The target is a bacterial DUF5615 domain-containing protein.

Target sequence: MSILKIYLNENLSWKISKALRECGYDVVSSHETGMNAEEDDIQFEFAVSEKRAVVTNNFADFVKLCSEYSSSGKDHYGVIFTTKYTTSEIIRRLRILLKTMTAEQLKNQIRWLNEFD

Starting nanobody, numbered sequentially along the chain: QVQLVESGGGVVQPGRSLRLSCAASGSTLSNYYLGWYRQAPGKQRELVASIFTTTGLANYADSVKGRFTISRDNSKNTMYLQMNSLKPEDTAVYYCYALDLALVQTVPSGDVGYWGQGTQVTVSS

Computed backbone of the complex, before any changes:
């Protein structure tokens, strides 16, 4: 069984990762890992190195990164895009995602947080 | 406002093919995330295939990879799902979805995308 692990990009509150860890999930943020000043490609490489799905509202940069990984035959562990939601709404939807998806189901996948309601 | 109409569903035997169409009106789909989703009775709606119109980046569920292909015809403002080697577990209502990427970060909360009404696909021997 592969346990799903999450990385939150810097535009998302670190309070989300704290709340989800208190529920027993493996979630880290760019702020907590010291990655919040790094470029998106470096952050993506970090998340991949730890086999983490990335949650972000920066779809333009991460769509490009996903395209580059696909064309290069490189694996990633999922990218989850979010629209403008409150912190509590993001937590609620991520809990649904974490309960319903495995790491294997998210590998090389692109999903939207909107799907998890 | 964008309206989406699916067509091409039906009843087919396992191993056969179908092509679903999703015709859009009200806007051109030049800066969109487009997707096919399906829902079987008693199950949650799941992603089947998606494409970003700007990059052509396509994404497929593992269960359909190698059998299904998403594509577009810009001249007809239409998205397609070619479904080959159909299996009974592909039986579902198939929905198309369009998300306007220009609006994703500007509209507060909720649903900025458009759903079609669905088309039934039944794979039965």
């Amino acid at each position: 069984m592969s346990i799903l692990k999450i990385y939150l990009n810097e535009n998302l509150s670190w309070k989300i990762s704290k709340a989800l860890r208190e529920c027993g999930y493996d979630v880290v943020s760019s702020h907590e890992t010291g990655m919040n000043a790094e470029e998106d490609d470096i952050q993506f490489e970090f998340a991949v190195s730890e086999k983490r799905a990335v949650v972000t509202n920066n779809f333009a940069d991460f769509v490009k990164l996903c395209s580059e990984y696909s064309s290069s035959g490189k694996d990633h562990y999922g990218v989850i895009f979010t629209t403008k939601y409150t912190t509590s709404e993001i937590i609620r939807r991520l809990r649904i995602l974490l309960k319903t998806m495995t790491a294997e189901q998210l590998k090389n996948q692109i999903r939207w947080l909107n799907e998890f309601d | 406002q964008v309206q989406l109409v699916e067509s091409g569903g039906g009843v087919v035997q396992p191993g056969r093919s179908l092509r679903l169409s999703c015709a859009a009106s009200g806007s051109t789909l030049s800066n969109y995330y487009l997707g096919w989703y399906r829902q079987a009775p008693g199950k949650q709606r799941e992603l089947v295939a998606s494409i970003f119109t700007t990059t052509g980046l396509a994404n497929y569920a593992d269960s359909v990879k190698g059998r299904f292909t998403i594509s577009r015809d810009n001249s007809k403002n239409t998205m397609y799902l070619q479904m080959n080697s159909l299996k009974p577990e592909d039986t579902a209502v198939y929905y198309c979805y369009a998300l306007d990427l220009a609006l994703v970060q500007t509209v507060p909360s909720g649903d900025v995308g458009y759903w079609g009404q669905g088309t039934q696909v039944t794979v039965s021997s």

Nothing here was measured: the structures are computed, and every binding outcome is inferred from them.

With S30D and G113D, the binder was expected to bind more tightly, and this design became the incumbent. Position 30 in CDR1 made no steady contact with either side chain, while the new Asp113 in CDR3 grazed the target's Asn114. The binder's Ser109 gained hydrogen bonds to the target's Thr83 and Lys84 and packed against its Tyr85, although the binder's Gln105 lost its packing with the target's Phe59. CDR3 may have settled differently, but neither mutation could be credited alone.

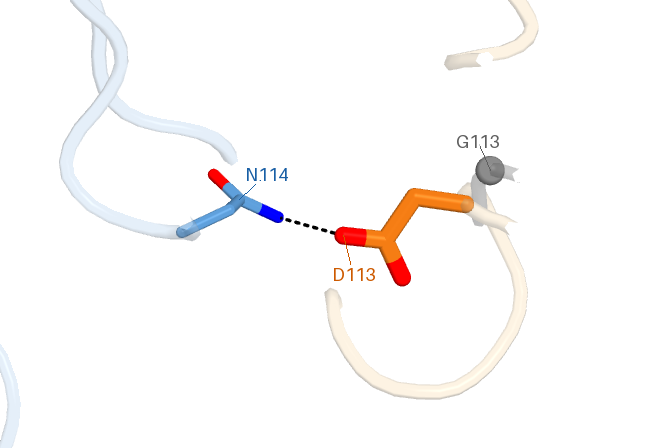
G113D beside the target's Asn114, with the old side chain in gray, the new one in orange and target residues in blue. These views use one predicted model apiece and draw its polar contacts as dashes; the text counts only contacts that most of the models share.

Where F52P, T55E and V104L were made, predicted affinity fell steeply. Phe52 in CDR2 had lain against the target's Val63, Phe81, Ile110 and Trp112, and proline reached only Ile110. Glu55 made no steady contact, while Leu104 in CDR3 stayed against the target's Phe59 and Trp112 and traded packing on Thr83 for a backbone hydrogen bond with Lys84. Removing an aromatic ring from a hydrophobic patch was a likely cost, though it was not isolated.

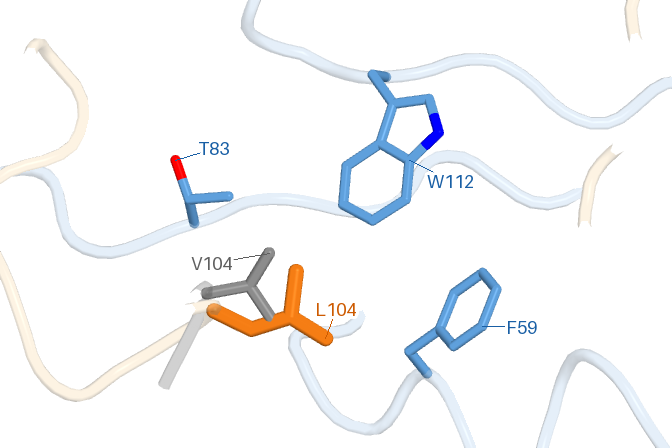
V104L with the target's Phe59, Thr83 and Trp112.

With S109G, the modelled binder held the target more firmly, and the mutation joined the incumbent. Glycine gave up serine's side-chain contacts but hydrogen-bonded through its backbone to the target's Thr83 and Lys84, and the binder's Leu99 gained contact with the target's Asn114. Glycine's small size and backbone freedom probably let CDR3 fit this target loop more comfortably.

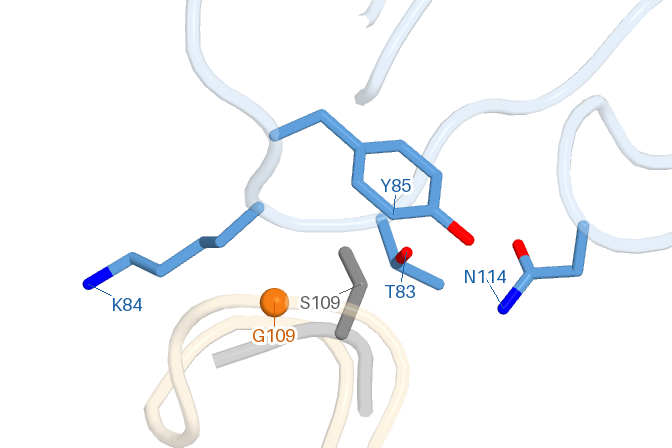
S109G with the target's Thr83, Lys84, Tyr85 and Asn114.

When introduced together, Y33P and T55V severely impaired predicted binding. Pro33 in CDR1 kept tyrosine's contact with the target's Trp112 and added Phe59, while Val55 packed against the target's Val63 and Ser67. Elsewhere, however, the binder's Asn59 lost a hydrogen bond, and its Leu99 and Val104 each lost a packing partner. Proline may have distorted the backbone, offsetting the new local contacts.

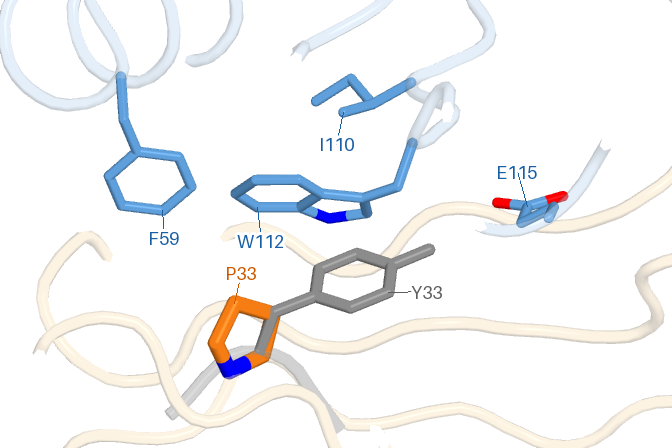
Y33P with the target's Phe59, Ile110, Trp112 and Glu115.

Against the incumbent, F52M with N59D was predicted to be far worse. Met52 touched the target's Phe59 and Ile110 but left Val63, Phe81 and Trp112. Asn59 in CDR2 had hydrogen-bonded to the backbone of the target's Asn108 and Ile110, and aspartate kept only the latter bond. A flexible methionine may fill the patch poorly, and aspartate lacks the amide donor that can pair with a backbone carbonyl.

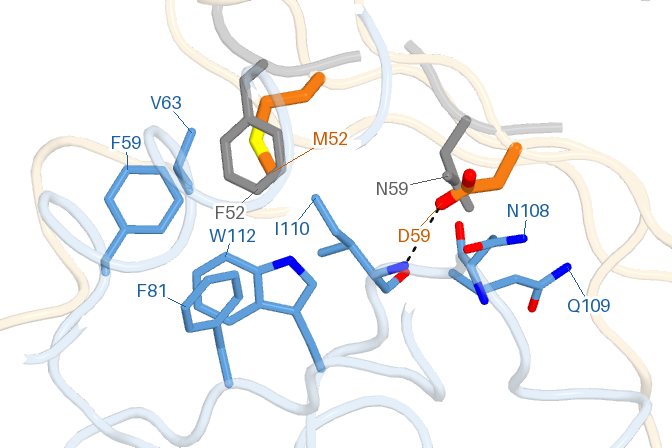
F52M and N59D with the target's Phe59, Val63, Phe81, Asn108, Gln109, Ile110 and Trp112.

With Y33H, Y97T and V107H, the binder was expected to bind much less tightly. His33 stayed against the target's Trp112 and added a hydrogen bond to it. In CDR3, Thr97 lost tyrosine's slight contact with the target's Asn114, and position 107 still only brushed the target's Lys84. The binder's Leu99 and Val112 lost packing, hinting at a shifted loop, but the direct contacts did not explain so large a drop.

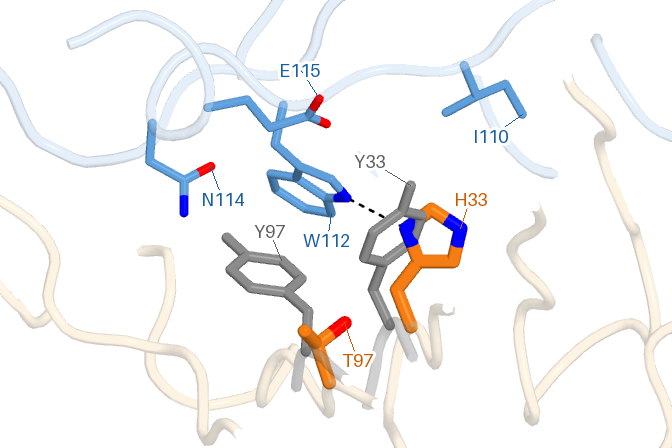
Y33H and Y97T with the target's Ile110, Trp112, Asn114 and Glu115.

Where P108G, G109S and G110Y were made, computed affinity slipped. Gly108 remained marginal, Ser109 hydrogen-bonded to the target's Thr83, Lys84 and Tyr85, and Tyr110 packed against that same tyrosine. Meanwhile the binder's Val104 left the target's Trp112, and its Val112 left the target's Thr83. The result agreed with the earlier preference for glycine at 109, though the other mutations could have contributed.

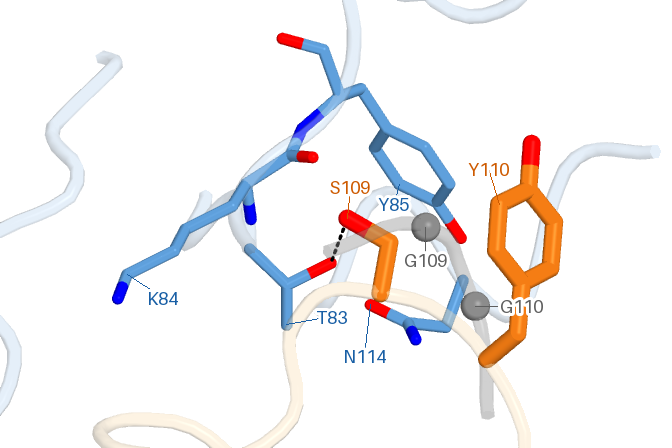
G109S and G110Y with the target's Thr83, Lys84, Tyr85 and Asn114.

With L101Y, the modelled binder held the target less firmly. This CDR3 position packed against the target's Phe59 and Trp112 with either side chain, and the only loss was between the binder's Asn59 and the target's Gln109. The contacts explained little, but leucine may suit the space by these two rings better than a larger, rigid aromatic.

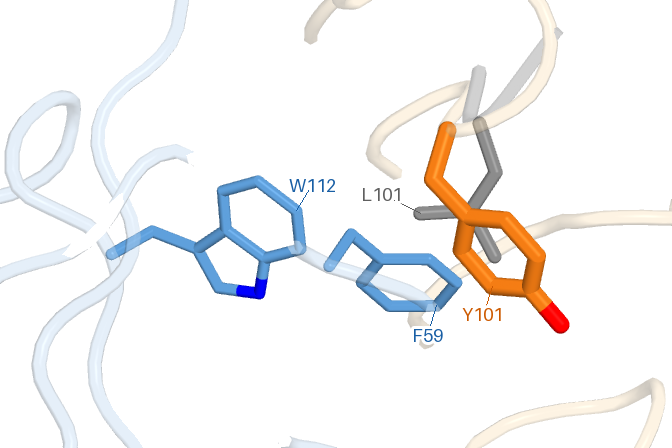
L101Y with the target's Phe59 and Trp112.

When introduced alone, G109P impaired predicted binding. Proline packed against the target's Lys84 and Tyr85 but lost glycine's backbone hydrogen bonds to Thr83 and Lys84, and the binder's Leu99 and Val112 also lost contacts. Proline has no backbone NH and restricts the chain, which probably made it a poor fit here.

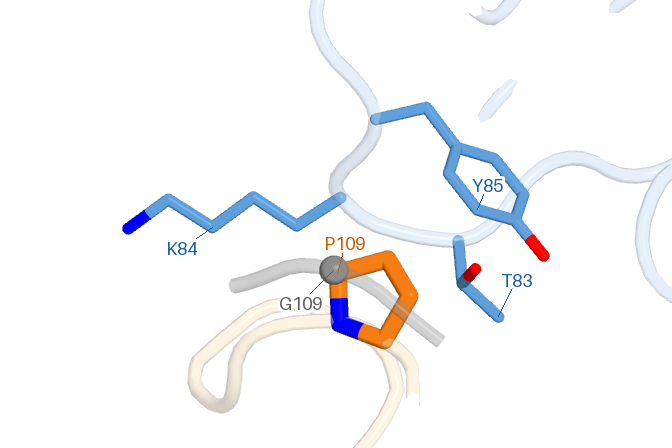
G109P with the target's Thr83, Lys84 and Tyr85.

Compared with the incumbent, Y33W, G109K and D113G together were predicted to be far worse. Trp33 still lay against the target's Trp112, but neither Lys109 nor Gly113 made steady contact. The binder's Phe52 also lost the target's Phe81, and its Leu99 and Val112 lost packing. Detachment of this end of CDR3 plausibly accounted for part of the drop.

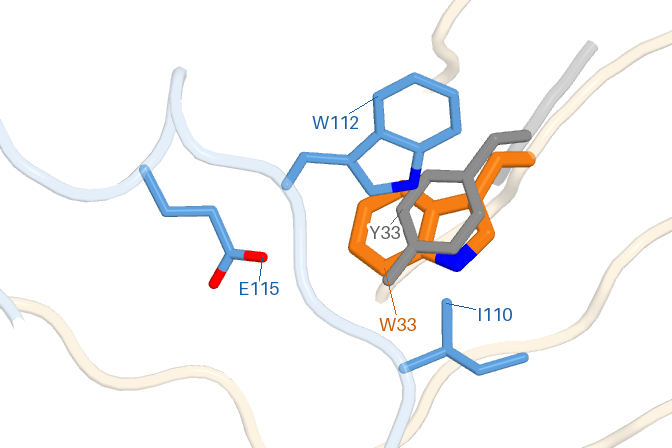
Y33W with the target's Ile110, Trp112 and Glu115.

With L101W and V112S, the binder was expected to bind much less tightly. Trp101 kept the target's Phe59 and Trp112 and reached Val63, whereas Ser112 only skimmed the target's Thr83, against which valine had packed. The binder's Phe52, Asn59 and Leu99 each lost a contact. As with tyrosine, extra bulk at 101 may have displaced its neighbors, though the serine could share the blame.

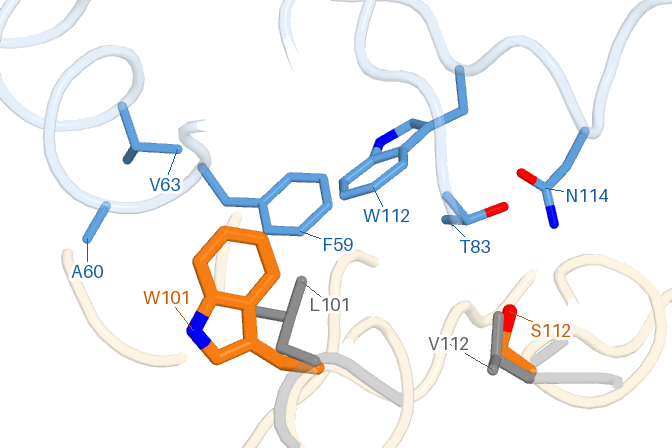
L101W and V112S with the target's Phe59, Ala60, Val63, Thr83, Trp112 and Asn114.

Where F52V and P108L were made, predicted affinity dropped sharply. Val52 touched the target's Phe59 and Val63 but no longer reached Phe81, Ile110 or Trp112. Leu108 packed against the target's Lys84, and the binder's Val104 lost the target's Phe59. Valine was probably too short to span the patch that phenylalanine had covered.

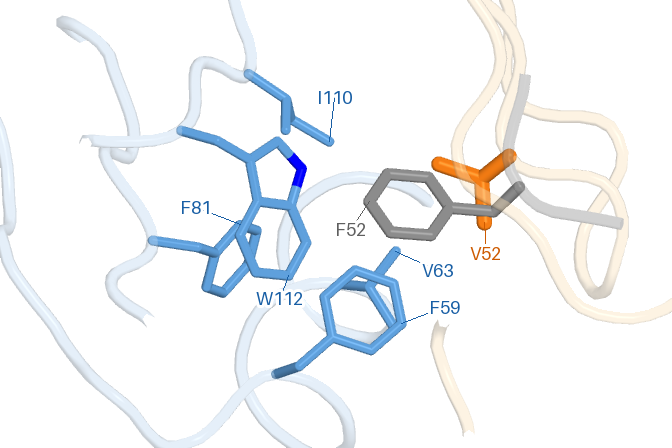
F52V with the target's Phe59, Val63, Phe81, Ile110 and Trp112.

With Y33F, Q105G and G109P, the modelled binder held the target less firmly. Phe33 preserved the contact with the target's Trp112, and Gly105 gave up only faint contacts. Pro109 again lost the backbone bonds to the target's Thr83 and Lys84, this time gaining one to Asn114. Since G109P had been unfavorable alone, it may have been enough to explain the result.

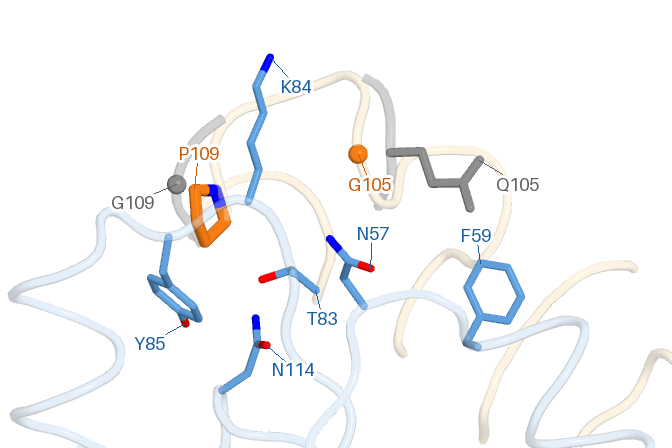
G109P and Q105G with the target's Asn57, Phe59, Thr83, Lys84, Tyr85 and Asn114.

When introduced together, F52S and V104E greatly impaired predicted binding. The complex could not be modelled with confidence, so no new contacts could be assigned. Phe52 and Val104 had both packed against aromatic target residues, including Trp112, and polar or charged replacements would be expected to suit that surface poorly.

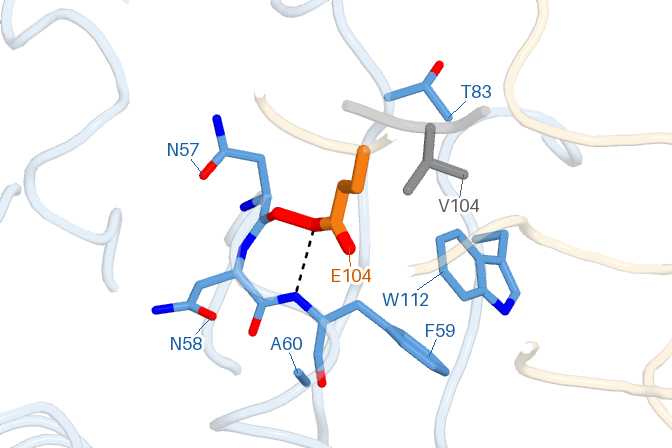
V104E with the target's Asn57, Asn58, Phe59, Ala60, Thr83 and Trp112.

Against the incumbent, V104A, Q105L and G110D together were predicted to be better, and all were carried forward. Ala104 gave up the target's Thr83 and Trp112 but kept Phe59 and formed a backbone hydrogen bond with Lys84. Leu105 packed against the target's Asn57 and Phe59, which glutamine had only grazed. Asp110 hydrogen-bonded to the target's Tyr85 and formed a salt bridge with its Arg93. The binder's Leu57 and Leu99 also gained packing. Both nonpolar and polar additions could have helped, and their shares remained unknown.

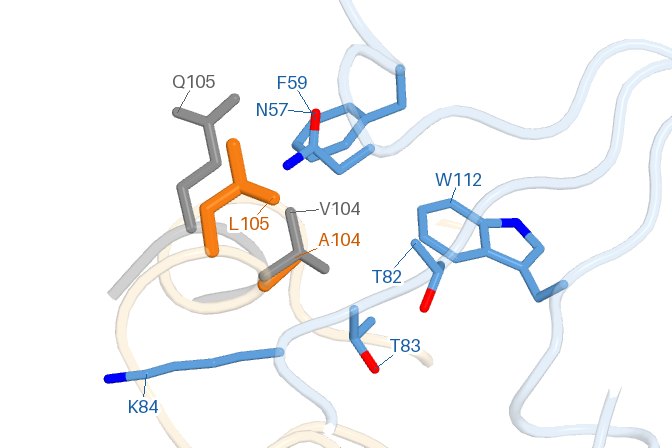
V104A and Q105L with the target's Asn57, Phe59, Thr82, Thr83, Lys84 and Trp112.

With D110N, the binder was expected to bind about as tightly, and the incumbent kept its aspartate. Asparagine retained the hydrogen bond to the target's Tyr85 and replaced the salt bridge to Arg93 with a hydrogen bond. This suggested that a negative charge was unnecessary as long as both partners were engaged.

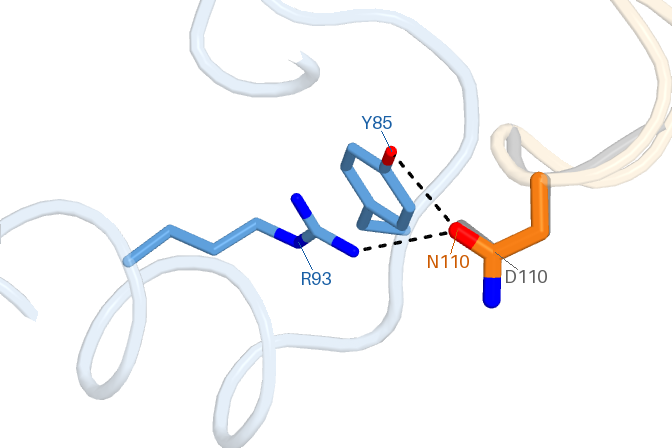
D110N with the target's Tyr85 and Arg93.

Where F52L and N59G were made, computed affinity slipped. Leu52 retained only the target's Val63, and Gly59 lost the hydrogen bonds to the target's Asn108 and Ile110. The binder's Tyr33 picked up contacts with the target's Ile110, apparently too little to compensate for the losses in CDR2.

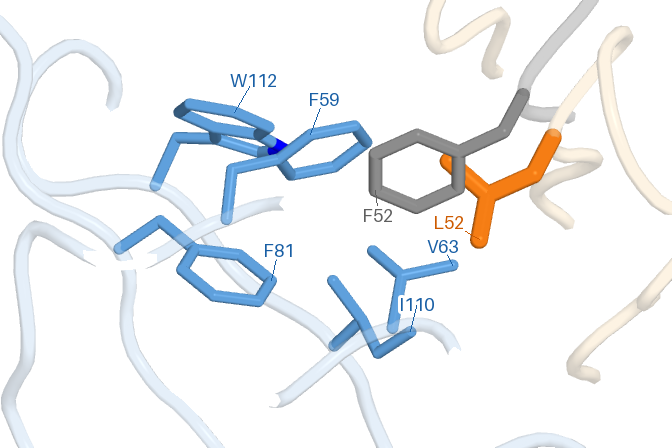
F52L with the target's Phe59, Val63, Phe81, Ile110 and Trp112.

The best design carried S30D, V104A, Q105L, S109G, G110D and G113D. It was predicted to bind far better than the starting nanobody, with a confidently modelled interface.

Final sequence: QVQLVESGGGVVQPGRSLRLSCAASGSTLDNYYLGWYRQAPGKQRELVASIFTTTGLANYADSVKGRFTISRDNSKNTMYLQMNSLKPEDTAVYYCYALDLALALTVPGDDVDYWGQGTQVTVSS

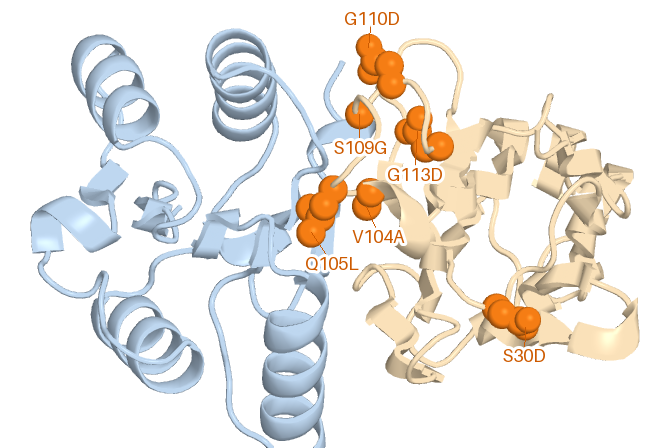
The final complex, with the target in pale blue, the binder in pale orange and side chains that differ from the start as orange spheres.

Overall, the predictions favored nonpolar cover for the target's Phe59, Val63, Phe81, Ile110 and Trp112. The binder supplied it through Phe52, Tyr33, Leu99 and Leu101, with a small alanine at 104 beside a leucine at 105. Every design that replaced Phe52 or Tyr33 fared worse, although each carried other mutations too.

Around that patch, the predictions favored hydrogen bonds: the binder's Asn59 to the backbone of the target's Asn108 and Ile110, its Gly109 backbone to the target's Lys84, and aspartate or asparagine at binder position 110 to the target's Tyr85 and Arg93. In the final model, the binder's Asp113 also bonded to the target's Asn114, and the untested framework residues Tyr37 and Tyr60 bonded to the target's Glu115 and Gln109. The changes to avoid, on these predictions, were smaller or nonaromatic side chains at binder position 52, bulky aromatics at 101, proline or other replacements for glycine at 109, and probably charge against the hydrophobic patch.